# A minibinder for a Saccharomycetales 6-O-methylguanine-DNA methyltransferase

The starting design is a helical minibinder of 84 residues that lays its second helix across the target, with its first helix supporting it from the side. The target is 6-O-methylguanine-DNA methyltransferase, a DNA repair protein from Saccharomycetales. All structures and binding effects described here are computed, not measured.

Target sequence: MPSQESQAFYIAVYELCQTIPTGRVTTYGHIALLAGAPANSRQVGTALKTLTTNPNHEFNTSNVPWWRVISSQGKVSLRGKDEMRQQQEKLEQEGVEVTQNGLDKYNIKLSEFGWFEGDEE

Starting design: MKKTIEQQQEKLSRLRELVKNANPEALKNLLAYARALQRNLKRYAEEARKEGDKEAERILSKEFKSFLKGLEKEIERKIKEAAQ

Predicted structure:
Amino acid sequence: MPSQESQAFYIAVYELCQTIPTGRVTTYGHIALLAGAPANSRQVGTALKTLTTNPNHEFNTSNVPWWRVISSQGKVSLRGKDEMRQQQEKLEQEGVEVTQNGLDKYNIKLSEFGWFEGDEE
Amino acid sequence: MKKTIEQQQEKLSRLRELVKNANPEALKNLLAYARALQRNLKRYAEEARKEGDKEAERILSKEFKSFLKGLEKEIERKIKEAAQ
């Protein structure tokens, strides 16, 4: 069973993810920074991967906009091709331009779509 | 806004209870959760302001924010004490 400690960080990631505006993206590192744990960008990715699809849970793949979080290099970097396609589709539905630069290489211009608010609070 | 305030109040109460008995590892994660709640309180307060709900805006932006800031300080103090 996940500990209360692990759950608290996961919940923090989900809550922060919910603050990303529609049509914008941010990075795993920025979410980690906002959580006060800037060295934990990998753990942000893990938290997002563990989201349940069950809509009866407080945080799930429908109400946490996991698709708005990408790598610092602007790459769509979820682990499976089905997940990458889902992320691309959701981002395009919000008007975010997703560029394919190779078979499994998708990029988003952070200069255009990046959201990095909240550093100075 | 009534449902949102009830949900945030429940989260603040739950956080307070978790902090009481938290070990040092849990305290670091609870601080992250507290910071995330602060950001959401700010977002909900802005929503209340846009809707003209001044009472909800006051509760979210002042009462709950102040309570949560106090919890953050308590968490930070406990982390410091655990390091001694």

Most of the site is formed by target residues 4 to 19, a helical stretch, together with L34, A35 and the loop after them. Along binder helix 2, N29 lies against target E5 and F9, Y33 against target I11, A32 against target A35, and A36 against target A12 and L16. Further on, binder R39 and N40 add hydrogen bonds. From helix 1, binder K11 forms salt bridges with target E15 and E58, and binder R14 with E58.

Each trial makes one replacement in the binder and is compared with the baseline, the best design up to that point.

## Helix 2 and the loop before it

In trial 1, A32K is predicted to impair binding. The original alanine rests on target A35, whereas the lysine variant has no reliable placement on the target. A long, charged side chain probably cannot be accommodated so close to this largely nonpolar surface.

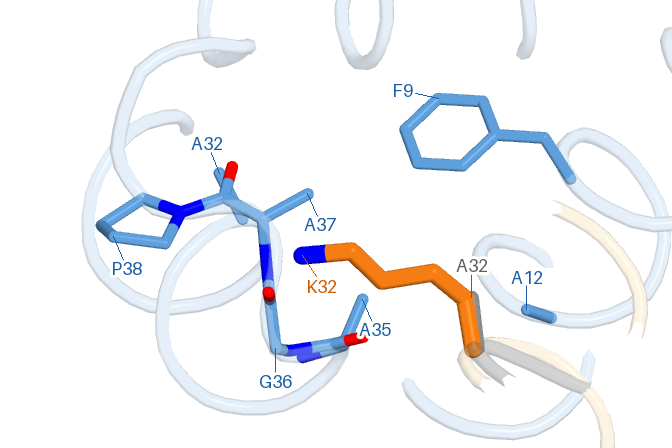
A32K laid onto the earlier design's pose near target F9, A12 and A35, with the old side chain gray, the new one orange and target residues blue. The close-ups each come from a single predicted structure, whose polar contacts are dashed; the discussion ignores those that don't recur across predictions.

Trial 2 tests N23S, which is predicted to improve binding and joins the baseline. The asparagine, in the loop before helix 2, only grazes target E5, and the serine makes no lasting contact. The contacts do not explain the gain, though serine often caps the start of a helix well and may do so here.

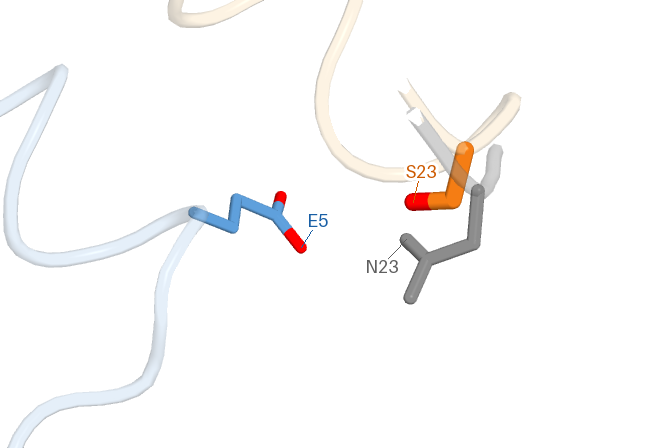
N23S beside target E5.

With N40K, trial 3 leaves predicted binding about the same. The asparagine hydrogen-bonds to target E15 and Q18 and touches T19. Lysine reaches the same residues, now through a salt bridge to E15, and binder Y33 also comes against E15. At this polar spot, one set of interactions seems as good as the other. N40 stays.

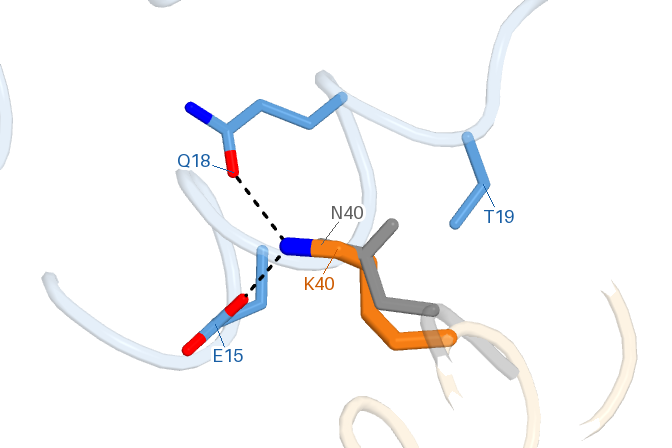
N40K with target E15, Q18 and T19.

The A36L variant of trial 4 is predicted to bind far more weakly. Alanine sits against target A12 and L16, and with leucine no dependable pose emerges. Although leucine suits nonpolar neighbours, its bulk likely holds the two helices apart.

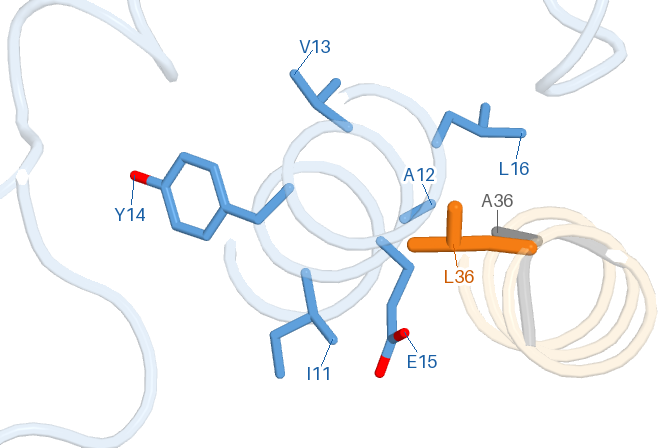
A36L laid onto the earlier design's pose, by target A12, E15 and L16.

Y44F, in trial 5, is predicted to impair binding severely. This tyrosine, further along helix 2, only brushes target Q18, yet removing its hydroxyl leaves the binder's placement uncertain. So faint a contact does not account for so large an effect.

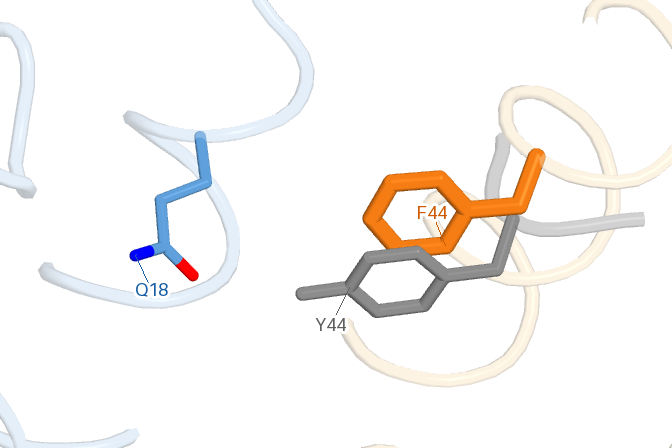
Y44F near target Q18.

In trial 6, the A32G variant is predicted to bind more weakly. The packing of alanine on target A35 gives way to glancing contacts with target A12, L16, L34 and A35. The pose shifts, with binder Y33 gaining target E15 and binder A36 losing target A12. In this baseline, removing the methyl group appears to let the helix settle less favorably.

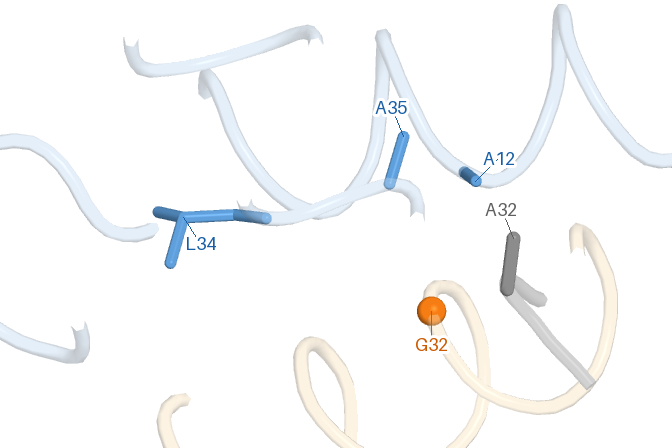
A32G with target A12, L34 and A35.

## The charged and polar flank

Trial 7, K11L, is predicted to impair binding greatly. The lysine on helix 1 bridges target E15 and E58, and the leucine variant cannot be placed with confidence. Leucine offers nothing to either carboxylate, which plausibly removes an anchor.

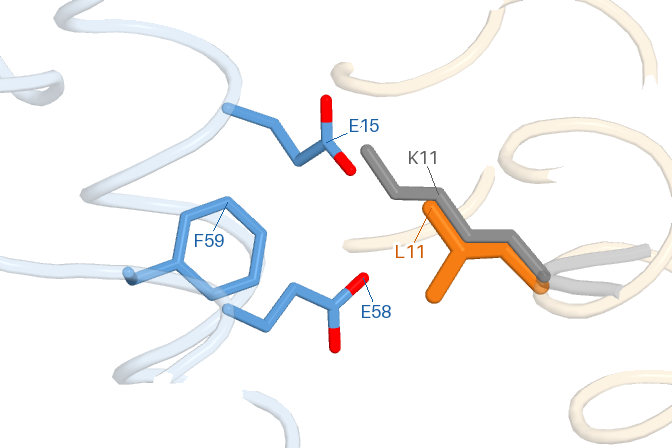
K11L laid onto the earlier design's pose, facing target E15, E58 and F59.

Y44N is predicted to impair binding in trial 8, though less than phenylalanine does. The faint touch on target Q18 disappears, while binder A36 picks up target E15. Again the contacts explain little. Both replacements lack tyrosine's combination of ring and hydroxyl, which may matter to the binder's own structure.

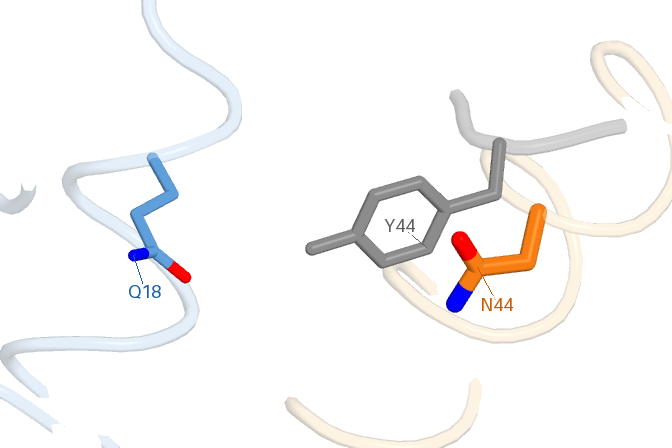
Y44N near target Q18.

In trial 9, the K11R variant is predicted to bind much more weakly. Arginine keeps the positive charge, but the salt bridges to target E15 and E58 give way to an uncertain pose. Taken with K11L, this suggests that the site needs lysine's compact charged tip as well as its charge.

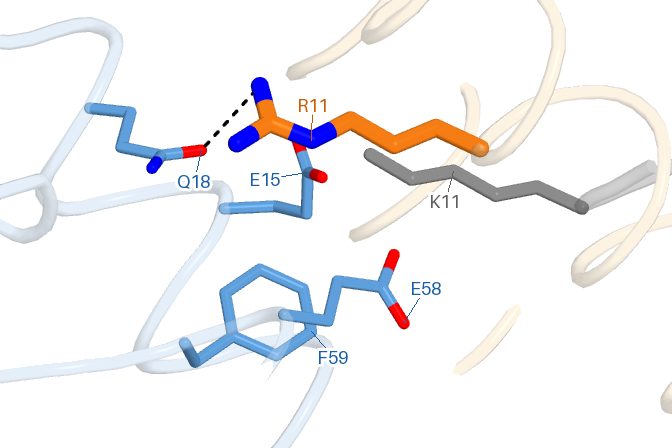
K11R with target E15, Q18, E58 and F59.

R39K, trial 10, is predicted to impair binding. The arginine on helix 2 hydrogen-bonds to the backbone of target G118. Lysine instead leans on target L16, and binder Y33 gains contact with target E15. In this baseline, the shorter side chain may lose the bond to the loop without gaining enough in return.

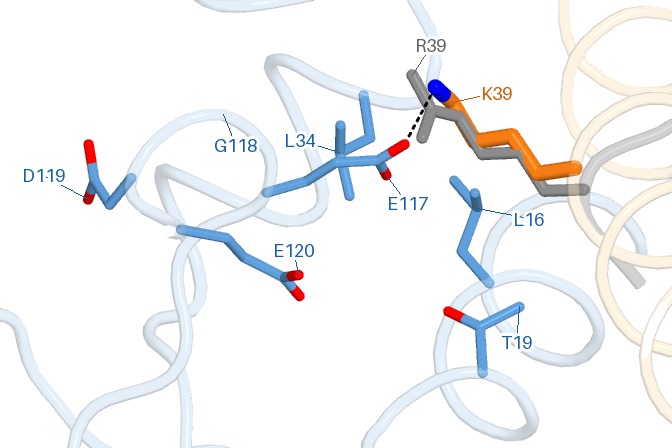
R39K among target L16, T19, L34, G118 and D119.

## The middle of helix 2 and its neighbouring helix

For trial 11, A36N is predicted to impair binding sharply. Alanine's fit against target A12 and L16 is lost, and no trustworthy pose takes its place. Asparagine, like leucine, branches beyond the beta carbon and probably crowds the spot. It would also bury a polar amide.

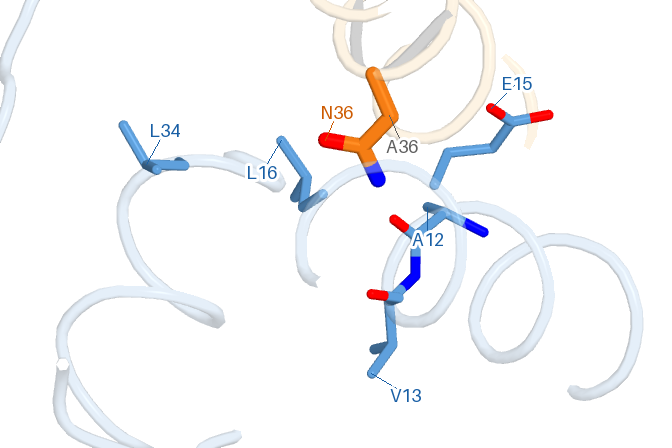
A36N laid onto the earlier design's pose, near target A12, L16 and L34.

Trial 12 introduces Y33M, and the variant is predicted to bind more tightly. Tyrosine packs against target I11, while methionine reaches both I11 and A8. A flexible, nonpolar chain may follow this surface better than a rigid ring. The gain comes even though binder K11 loses its salt bridge to target E58 in this model. M33 is carried forward.

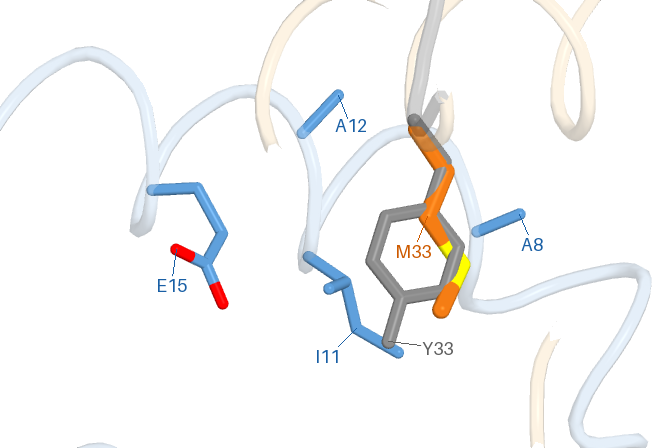
Y33M with target A8, I11, A12 and E15.

Q9R makes no appreciable difference to predicted binding in trial 13. Neither side chain at this helix 1 position keeps contact with the target, so the added charge has no evident partner. The baseline retains Q9.

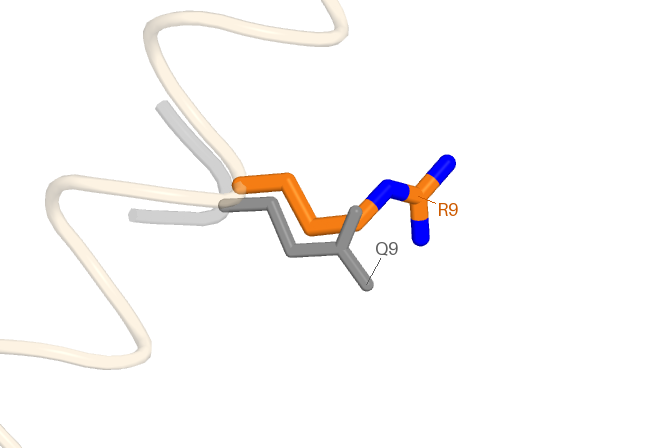
Q9R, with no target residue close enough to be drawn.

In trial 14, N29H is predicted to improve binding, and it enters the baseline. The asparagine lies against target A8 and F9. Histidine keeps both, adds target E5, and hydrogen-bonds to the backbone of target A35. Its ring can pack and hydrogen-bond at once, which may tie two parts of the site together. Elsewhere, binder A36 trades target A12 for E15, and binder N40 loses its contacts with target Q18 and T19.

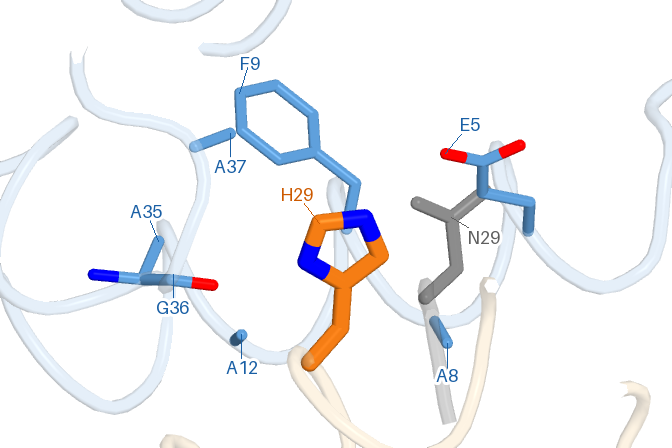
N29H with target E5, A8, F9 and A35.

Predicted binding is essentially unchanged by A36T in trial 15. Threonine packs on target E15 and L16 just as alanine now does, although binder R43 loses a hydrogen bond to the backbone of target Q18. Threonine may be compact enough to fit, but leucine and asparagine were tested in an earlier baseline, so the comparison is imperfect. A36 stays.

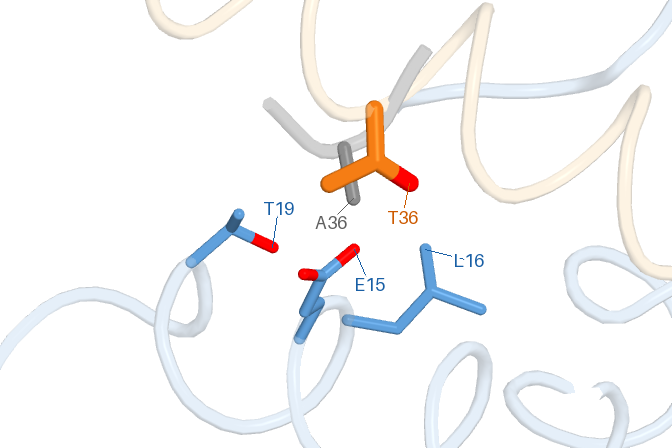
A36T with target E15, L16 and T19.

Trial 16 returns to A32G, and this time the variant is predicted to bind more tightly. Glycine gives up the packing on target A35 and only skims target L16 and L34, while binder R39 gains a hydrogen bond to the backbone of target G118. The baseline differs from that of trial 6 by Y33M+N29H, and no variant shows which of the two reverses the outcome. With these neighbours, the missing methyl may let the helix seat more closely. G32 is kept.

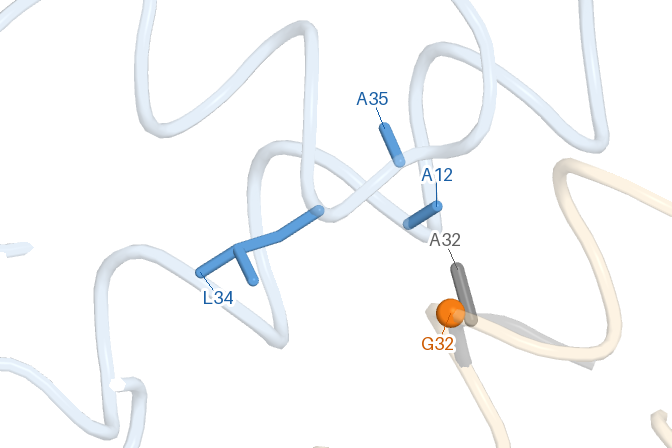
A32G beside target A12, L34 and A35.

## The rim, by the target's loops

In trial 17, R14K has little effect on predicted binding. The arginine on helix 1 touches target I11 and forms a salt bridge with target E58. Lysine keeps only the salt bridge, and binder A26 gains contact with target Q4. Either positive side chain seems adequate here, and R14 remains.

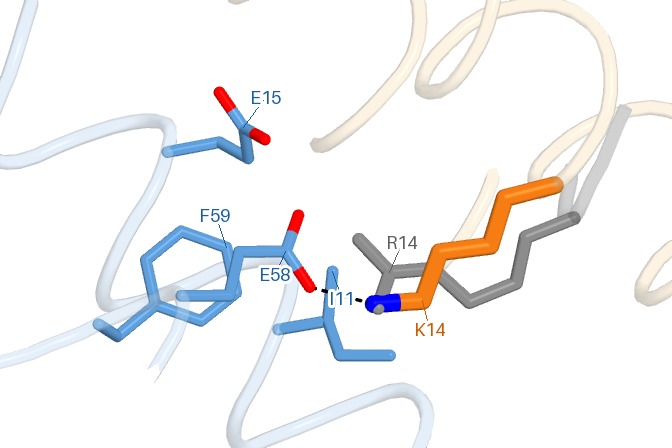
R14K with target I11, E15, E58 and F59.

The R39V variant of trial 18 is predicted to bind about as tightly as the baseline, which keeps R39. Arginine touches target T19 and D119 and hydrogen-bonds to the backbone of target G118. Valine retains only T19, but binder R43 now packs on T19 and hydrogen-bonds to its backbone, perhaps compensating. The G118 bond thus appears dispensable here, so its loss alone may not explain R39K, which was tested in an earlier baseline.

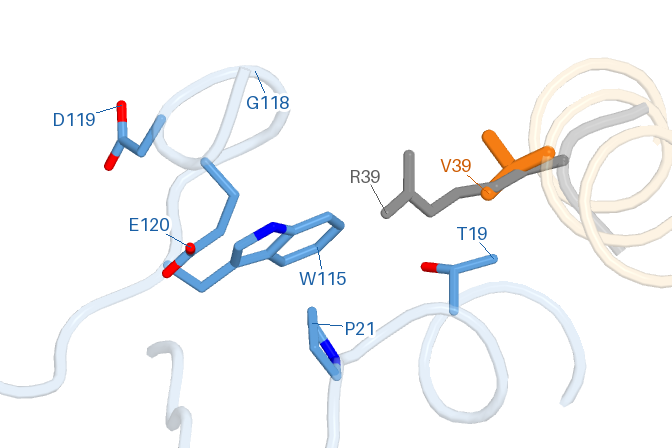
R39V with target T19, P21, G118 and D119.

## The whole interface

The best design is the one from trial 16, carrying N23S+Y33M+N29H+A32G. It is predicted to bind far more tightly than the starting design, and its interface is modelled with confidence.

Final design: MKKTIEQQQEKLSRLRELVKNASPEALKHLLGMARALQRNLKRYAEEARKEGDKEAERILSKEFKSFLKGLEKEIERKIKEAAQ

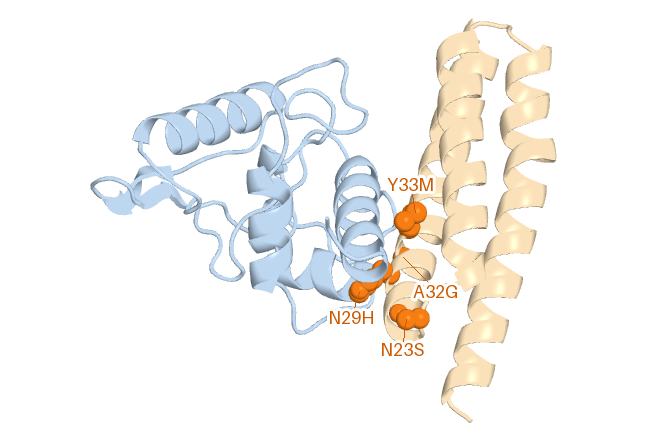
The final complex, with the target pale blue, the binder pale orange and the side chains that differ from the start as orange spheres.

The predictions favor a helix that lies close along the target's nonpolar patch. Histidine at binder position 29 spans target A8, F9 and the backbone of A35, and methionine at 33 covers target I11 and A12. Binder positions 32 and 36 need small side chains. Glycine is favored at 32 with H29 and M33 present, but alanine with the original neighbours. Alanine suits 36, and threonine is tolerated there. Lysine at 32 and leucine or asparagine at 36 are best avoided.

Facing target E15 and E58, the predictions favor lysine specifically at binder position 11, while 14 accepts lysine or arginine. Binder position 40 takes asparagine or lysine, and 39 takes arginine or, in the final design, valine, with lysine disfavored where it was tried. Serine at binder position 23 and tyrosine at 44 are also preferred, although their contacts with the target do not show why.